# Side-chain swaps in an antibody Fv against a Streptomyces Activator of Hsp90 ATPase 1 family protein

The target was an Activator of Hsp90 ATPase 1 family protein from Streptomyces, or possibly one domain of it.

Target sequence: MTTTLPLRAHVADGRYTVSTIELVDPMPDGMAFETMVFDTIVDDEVDSRRYRTSTEAVSGHAAFLREIQLIEDALAP

Starting Fv, with the heavy (HC) and light (LC) chains each numbered sequentially: VH: QVQLVQSGAEVKKPGASVKVSCKAFGYNFTTFYIHWVRQAPGQGLEWVGWIKPANGETNYAQKFQGRVTMTRDTSISTAYMELSRLRSDDTAVYYCARENRISRALDIWGQGTMVTVSS VL: DIQMTQSPSSVSASVGDRVTIACRASESIAKGLNWYQQRPGKAPQLLIYASQFLQSGVPSRFSGSGSGTDFTLTINSLQPEDFATYYCQQDYKGPVTFGGGTKLEIK

Here is the predicted structure of the unmutated complex.
């Protein structure tokens, strides 16, 4: 099963938006894909990660969603 | 690969200033805060302050207020810490470290810059 | 400022041992506690964040627990490369503060 970019998801009851895209201009080191995490409460980008391949980017996107949800669950009142 | 690379060791006399650089690789420099942490020989870790590279906002430990200045140049993904009016007890290794804003931890550290202040 | 007190200040143990290091905050920091390892001559490296989560690449023999004021770092089956100094650090309230460190020595 093949998942294609861009990917966008909401996590932690919509507090965080996680977006993964192919960069228009790849970085000189060959990084061509990026995940960006936006925190809707502080209204700012709060995390990002870059990848060389689309396969790494899709896996990284899923890992981000799991990690954020786990942290949020642990900190929930 | 994500890393922070710092400028080389410095030897200074009391009363001088030092400016340490910290260059970021492999990530979007403006997304994360940069902290500065120092360690005197044989001692623990001491927080100096942070800078938000996106806008230049800073926050300094009270002990260093008035002697430290943190700046950045986003065009070369580099943060700087300048410490003035040096004295012998400023002798330490100075580290820069990246703060992940979700976990709030310092997840990537520079290799450290030794600053020696002696007469 | 929130004071972080580590105990013991040093510990001597053998390879294969289980070691527990304590960190106490002067007021509640919820789960805002991070653990770092510093090998001799090296920069600190993040081990544990938010009291309990392993940083990527950290061996599973490390674990963290605690909430409020009392926190622990546990190393199961101590290895020779675990000879280092361990620091706790709170990120709950400014200014950032570190514990005094725990030096782990191999017998």
């Amino acid at each position: 099963m093949t998942t294609t970019l861009p990917l966008r998801a909401h996590v932690a009851d919509g507090r965080y938006t996680v977006s993964t895209i192919e960069l228009v201009d790849p970085m000189p080191d060959g990084m061509a894909f990026e995940t960006m995490v936006f925190d809707t409460i502080v209204d700012d980008e709060v995390d990002s990660r870059r990848y060389r391949t689309s396969t790494e980017a899709v896996s990284g996107h899923a890992a981000f969603l799991r990690e954020i949800q786990l942290i949020e669950d642990a900190l929930a009142p | 690969q994500v890393q922070l690379v710092q400028s080389g060791a410095e030897v200074k006399k009391p009363g001088a200033s030092v400016k340490v650089s910290c260059k970021a690789f492999g990530y979007n420099f403006t997304t994360f805060y940069i902290h500065w942490v120092r360690q005197a020989p044989g001692q623990g870790l001491e927080w100096v302050g942070w800078i938000k590279p996106a806008n230049g906002e800073t926050n300094y430990a009270q002990k260093f207020q008035g002697r430290v200045t943190m700046t950045r140049d986003t065009s070369i993904s580099t943060a700087y810490m300048e410490l003035s009016r040096l004295r012998s007890d400023d002798t330490a290794v100075y580290y820069c470290a990246r703060e992940n804003r979700i976990s709030r931890a310092l997840d990537i550290w520079g290799q450290g810059t030794m600053v020696t202040v002696s007469s | 400022d929130i004071q972080m007190t580590q105990s013991p200040s040093s510990v001597s143990a053998s390879v294969g041992d289980r070691v527990t290091i304590a960190c106490r905050a002067s007021e509640s920091i919820a789960k805002g506690l991070n653990w770092y390892q510093q090998r001799p001559g090296k920069a600190p490296q993040l081990l544990i964040y938010a009291s309990q989560f392993l940083q990527s690449g950290v061996p599973s023999r490390f674990s963290g627990s605690g909430s409020g004021t009392d926190f622990t770092l546990t190393i199961n089956s101590l290895q020779p490369e675990d000879f280092a100094t361990y620091y706790c650090q709170q990120d709950y309230k400014g200014p950032v503060t570190f514990g005094g460190g725990t030096k782990l020595e191999i017998k």

Binding was never measured, and all structures and outcomes described here were computed predictions.

## HC Tyr27Asp, LC Lys31Met and LC Tyr49Met

This triple mutant behaved in the predictions as a poorer binder than the starting Fv, which remained the working design. LC Tyr49 had rested against target Ile71, while HC Tyr27 and LC Lys31 had only grazed the target. The mutant could not be placed reliably, so the loss could not be traced to any one swap.

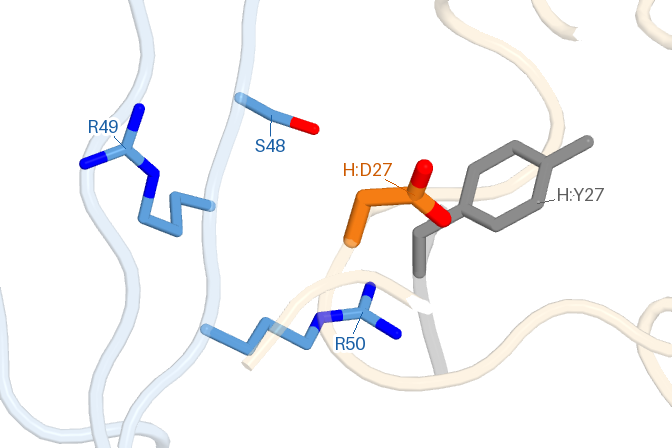
HC Tyr27Asp is shown near target Ser48, Arg49 and Arg50, with the old side chain gray, the new one orange and the target's residues blue. In every panel, a dashed line is a polar contact in that particular model; the description keeps to bonds found in a majority of the models.

## HC Asn100His

The HC Asn100His mutant was expected to bind less avidly than the working design. The asparagine, in CDR-H3, had formed a hydrogen bond with target Asp47. A bulkier imidazole ring may have been unable to reproduce that bond, although no dependable pose was available to show this.

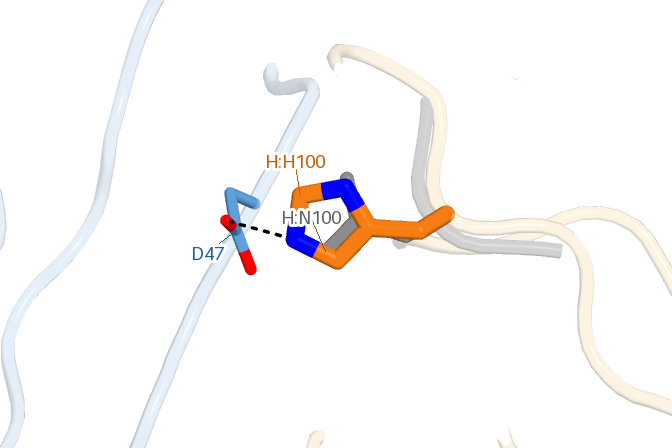
HC Asn100His is shown with target Asp47.

## HC Phe32Leu and HC Lys52Asn

The binder bearing these swaps was predicted to engage the target less tightly than the working design. HC Phe32 had lain against target Asp47 and Ser48, and HC Lys52 had formed a salt bridge with target Asp44. Losing either the ring or the positive charge could have mattered, but the mutant's position was uncertain.

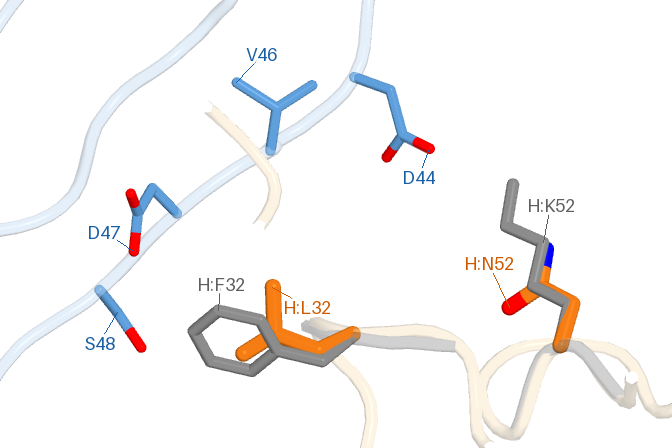
HC Phe32Leu and HC Lys52Asn are laid onto the earlier pose, beside target Asp44, Val46, Asp47 and Ser48.

## HC Tyr27Trp and HC Thr31Leu

In this mutant, the binder's modelled hold on the target was weaker. HC Thr31 had hydrogen-bonded to target Glu45 and fitted along the strand from Glu45 to Asp47, whereas HC Tyr27 had only brushed target Arg50. Together the swaps removed that threonine's hydroxyl and added bulk to CDR-H1, plausibly a poor match for an acidic strand, but no trustworthy pose emerged.

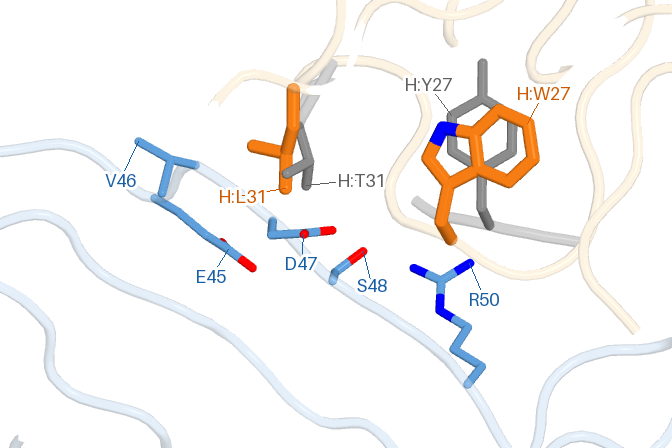
HC Tyr27Trp and HC Thr31Leu are shown with target Glu45, Val46, Asp47, Ser48 and Arg50.

## HC Arg101Val and HC Ala105Ser

This double mutant behaved as an improved binder in the predictions and became the working design. HC Arg101 had made a salt bridge with target Asp44 and a hydrogen bond to the backbone of target Glu45; valine kept only the packing against target Val46. HC residue 105 made no lasting contact in either form.

The binder also shifted. HC Thr31 left target Glu45 and Val46 and joined HC Asn28 in hydrogen bonding to target Asp44, while HC Phe32 settled on target Val46. These contacts may have more than repaid the lost salt bridge.

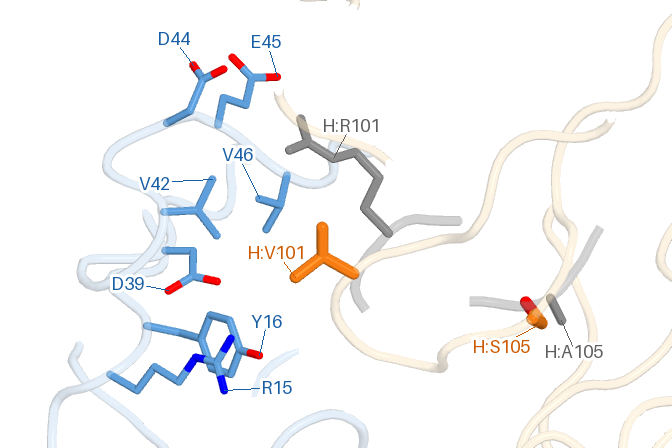
HC Arg101Val and HC Ala105Ser are shown with target residues including Asp44, Glu45 and Val46.

## HC Val101Arg

The HC Val101Arg mutant was predicted to bind less avidly than the working design, so valine stayed. Arginine regained its bonds to target Asp44 and Glu45, and the binder shifted back, giving up the new contacts of HC Asn28, Thr31 and Phe32. Because HC Ser105 was still present, this reversal pointed to valine as the source of the preceding gain, perhaps through the pose it allowed.

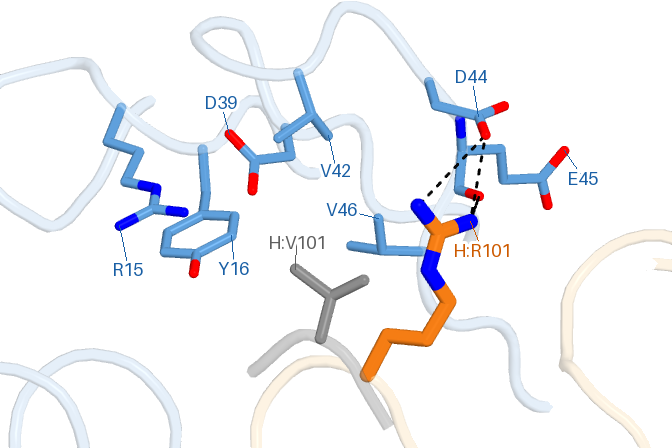
HC Val101Arg is shown with target residues including Asp44, Glu45 and Val46.

## LC Ala30Val, LC Asp91Met and LC Pro95Lys

As modelled, the binder bearing these swaps engaged the target less tightly than the working design. LC Val30 skimmed target Leu75 to Pro77, much as alanine had skimmed target Ala74, and the two CDR-L3 positions made no steady contact before or after. HC Arg104 gained packing on target Leu75, while HC Ile102 lost target Ile71. These small changes did not clearly explain the decline.

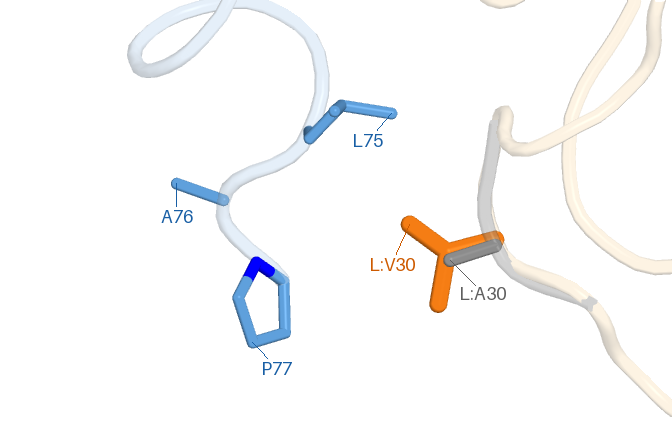
LC Ala30Val is shown near target Leu75, Ala76 and Pro77, with the old binder laid onto the new pose.

## HC Phe32Leu, HC Val101Ala and LC Phe53Leu

In this mutant, the binder's predicted hold was weaker. HC Leu32 scarcely reached target Val46, on which phenylalanine had rested, although HC Ala101 still met it. LC Leu53 kept target Leu70 and Ile71 but exchanged Glu67 for Ala74.

The pose moved, so that the CDR-H1 backbone bonded to target Ser48 and Arg50, while HC Asn28 and Thr31 released target Asp44 and LC Lys31 left target Ala74. The smaller side chains probably filled the interface less well, though their effects were not separated.

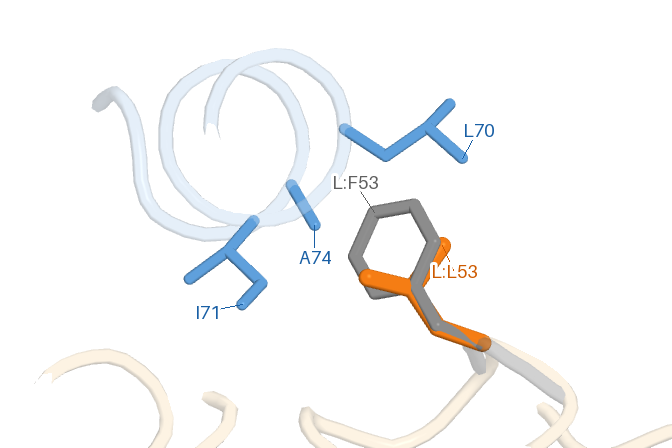
LC Phe53Leu is shown near target Leu70, Ile71 and Ala74, with the old binder laid onto the new pose.

## LC Lys31Ile

Mutant LC Lys31Ile behaved as a better binder in the predictions and was carried forward. Lysine at this CDR-L1 position had packed only against target Ala74, whereas isoleucine covered Ile71, Ala74 and Leu75. These residues formed a nonpolar face of a target helix, which probably suited a branched hydrocarbon better than a flexible, charged side chain. The gain came even though HC Ile102 lost its contact with target Ile71.

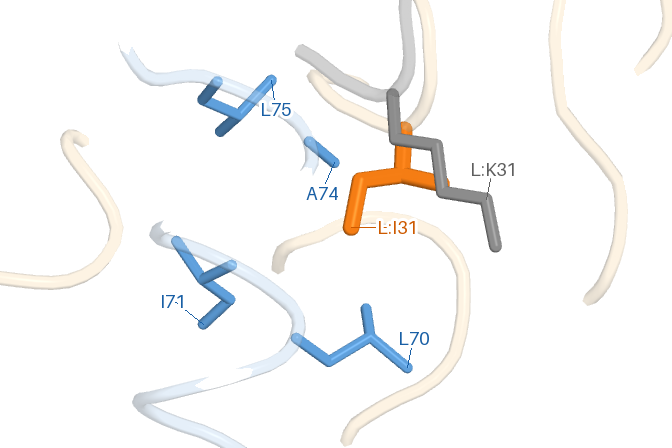
LC Lys31Ile is shown with target Leu70, Ile71, Ala74 and Leu75.

## HC Ser103Asp and LC Tyr92Leu

This mutant was expected to bind far less avidly than the working design. HC Ser103 had lightly touched target Ile71, and LC Tyr92 had leaned on target Leu75. A carboxylate beside this nonpolar surface could have been costly, as could the loss of the aromatic ring. With no reliable pose, both explanations remained tentative.

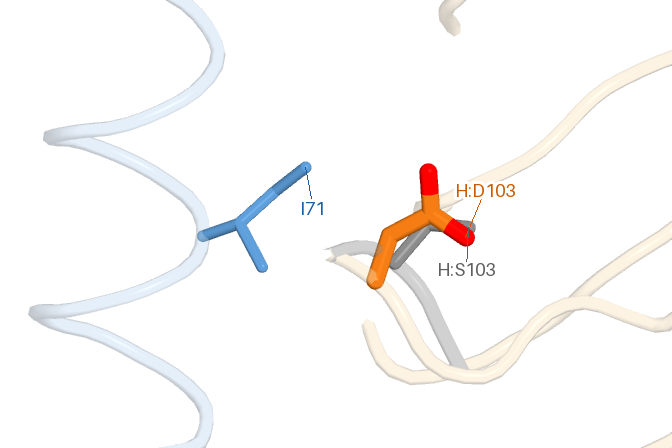
HC Ser103Asp is laid onto the earlier pose, beside target Ile71.

## LC Tyr49Trp and LC Phe53Val

The binder bearing these swaps was predicted to engage the target much less tightly than the working design. LC Tyr49, a framework residue, had hydrogen-bonded to target Arg49 and Glu67 while resting on Ile71, and LC Phe53 had covered target Glu67, Leu70 and Ile71. Tryptophan lacked the hydroxyl and valine the reach of a ring, so either might have loosened the fit to the helix. The new contacts could not be assigned with confidence.

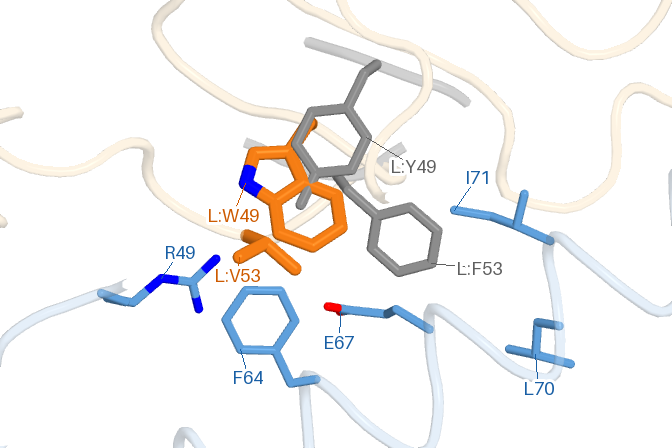
LC Tyr49Trp and LC Phe53Val are shown with target Arg49, Phe64, Glu67, Leu70 and Ile71.

## HC Val101Arg in the LC Ile31 background

In this HC Val101Arg mutant, the binder's computed hold was about unchanged, and the swap was not adopted. Arginine kept valine's contact with target Val46, added Val42 and formed a salt bridge with Asp39 instead of its former partner Asp44. It also lay near target Arg15, whose like charge may have offset those gains. The same swap had been unfavorable before LC Ile31 was introduced, so its effect appeared to depend on the rest of the binder.

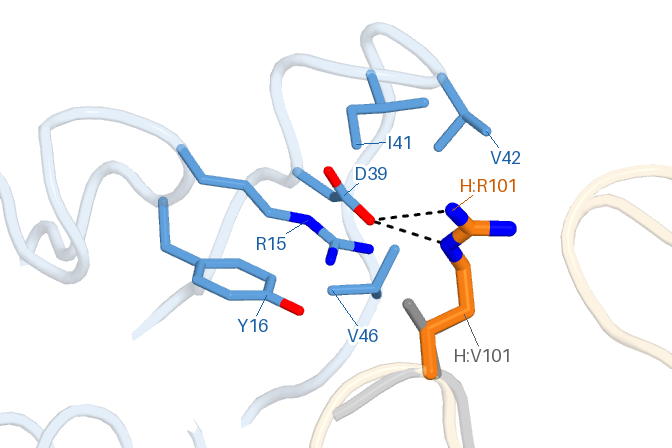
HC Val101Arg is shown with target Arg15, Tyr16, Asp39, Ile41, Val42 and Val46.

## HC Asn55Asp, HC Val101Arg and LC Asp91Asn

This triple mutant was modelled as an improved binder and became the working design. HC Arg101 again paired with target Asp39 and packed against Val42 and Val46, close to Arg15, and HC Ile102 recovered target Ile71. Since arginine alone had made little difference, one or both of the other swaps probably contributed. Neither position contacted the target steadily before or after, so the mechanism remained unclear.

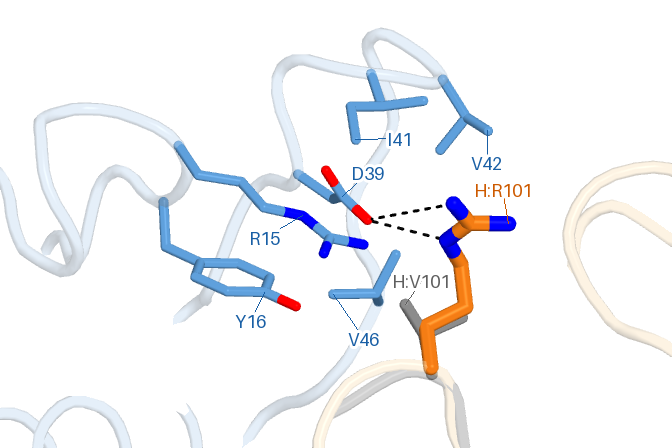
The HC Val101Arg swap of this mutant is shown with target residues including Arg15, Asp39, Val42 and Val46.

## HC Arg101Ser and LC Ala50Ser

This mutant was predicted to bind less avidly than the working design. HC Ser101 still touched target Val46 but lost the salt bridge to Asp39 and the packing on Val42. LC Ser50 met target Ile71 as alanine had, but brought a hydroxyl to a nonpolar contact. Either change could have accounted for the loss.

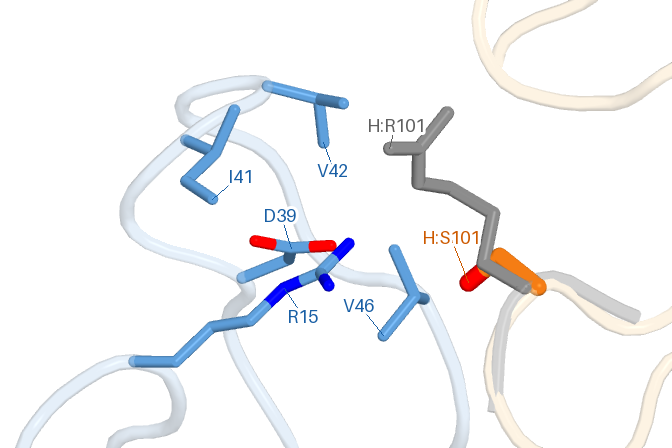
HC Arg101Ser is shown with target Arg15, Asp39, Ile41, Val42 and Val46.

## HC Asn100Asp and HC Ser103Arg

In the predictions, the binder bearing these swaps engaged the target far less tightly than the working design. HC Asp100 lost the hydrogen bond to target Asp47, plausibly because the carboxylates repelled each other. HC Arg103 formed salt bridges with target Asp47 and Glu67, where serine had only grazed Ile71 and Leu75. Meanwhile HC Ile102 and LC Phe53 both left target Ile71, and LC Tyr49 lost its bond to target Arg49. The new ion pairs apparently could not compensate for the disruption around them.

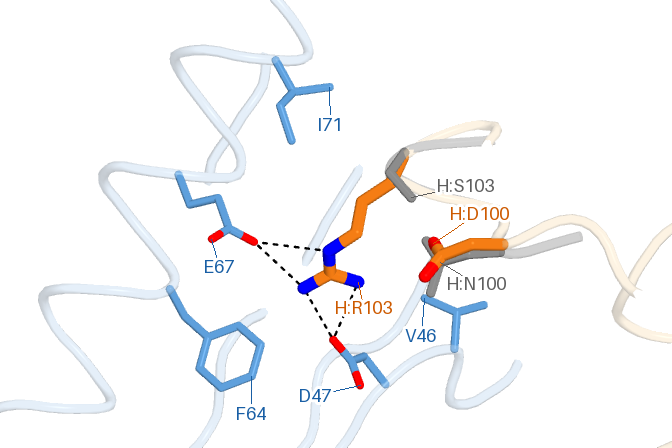
HC Asn100Asp and HC Ser103Arg are shown with target Val46, Asp47, Phe64, Glu67 and Ile71.

## LC Ala30Ser

In the LC Ala30Ser mutant, the binder's predicted hold was essentially the same, and alanine was retained. Serine formed a hydrogen bond with the backbone of target Ala74, where alanine had merely brushed Ala74 and Leu75. Such a peripheral bond may have done little more than replace one to water.

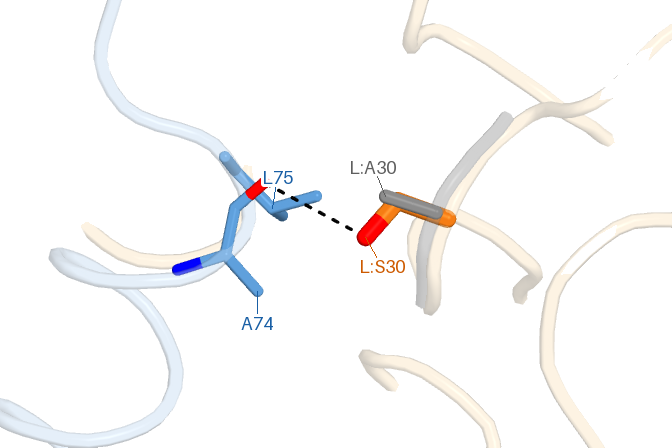
LC Ala30Ser is shown with target Ala74 and Leu75.

## LC Ser56Trp

The LC Ser56Trp mutant was expected to bind about as well as the working design and was not kept. The CDR-L2 serine had hardly reached target Arg49, whereas tryptophan lay against both Arg49 and Tyr51. The added packing brought no evident benefit, and the contacts did not reveal why.

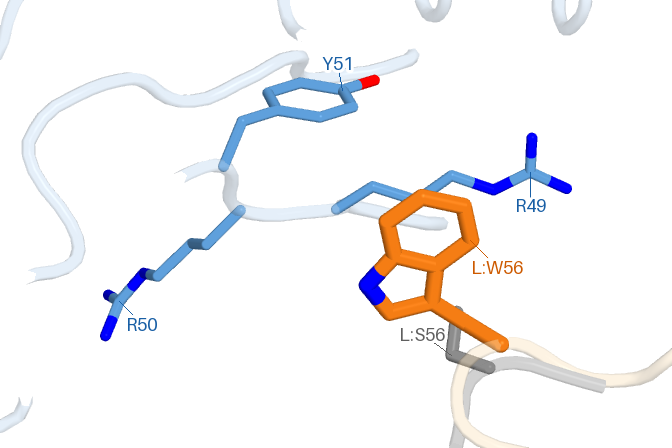
LC Ser56Trp is shown with target Arg49, Arg50 and Tyr51.

## The final design and the target's preferences

The best design carried HC Asn55Asp, HC Ala105Ser, LC Lys31Ile and LC Asp91Asn, with HC residue 101 returned to arginine. It was predicted to bind far better than the starting Fv, through a confidently modelled interface.

Final sequence: VH: QVQLVQSGAEVKKPGASVKVSCKAFGYNFTTFYIHWVRQAPGQGLEWVGWIKPADGETNYAQKFQGRVTMTRDTSISTAYMELSRLRSDDTAVYYCARENRISRSLDIWGQGTMVTVSS VL: DIQMTQSPSSVSASVGDRVTIACRASESIAIGLNWYQQRPGKAPQLLIYASQFLQSGVPSRFSGSGSGTDFTLTINSLQPEDFATYYCQQNYKGPVTFGGGTKLEIK

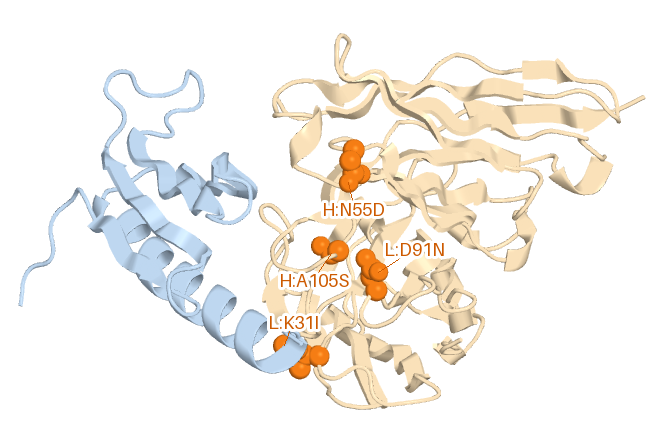
The whole final complex is shown with the target pale blue, the binder pale orange and the side chains that differ from the start as orange spheres.

The predictions favored nonpolar and aromatic cover for the target's helical surface from Glu67 to Leu75. LC Ile31 had the clearest individual support, and it was joined by LC Ala50, Phe53 and Tyr92, and by LC Tyr49, which also hydrogen-bonded to target Arg49 and Glu67. HC Ile102 provided a branched hydrophobic link between target Ile68 and Ile71 and the strand residues Tyr16, Val37 and Val46.

Along the target's acidic strand, the predictions favored neutral hydrogen-bonding side chains, namely HC Asn28 and Thr31 for target Asp44 and HC Asn100 for target Asp47, with the ring of HC Phe32 on target Val46. At HC position 101, valine was preferred to an arginine paired with target Asp44, whereas an arginine reaching target Asp39 did about as well as valine.

The predictions disfavored histidine at HC position 100. They also disfavored mutants that shrank the contacting aromatics or put charges at HC positions 100 and 103, although those swaps were only tested in combination. An added hydrogen bond or larger side chain at the rim brought no clear predicted gain.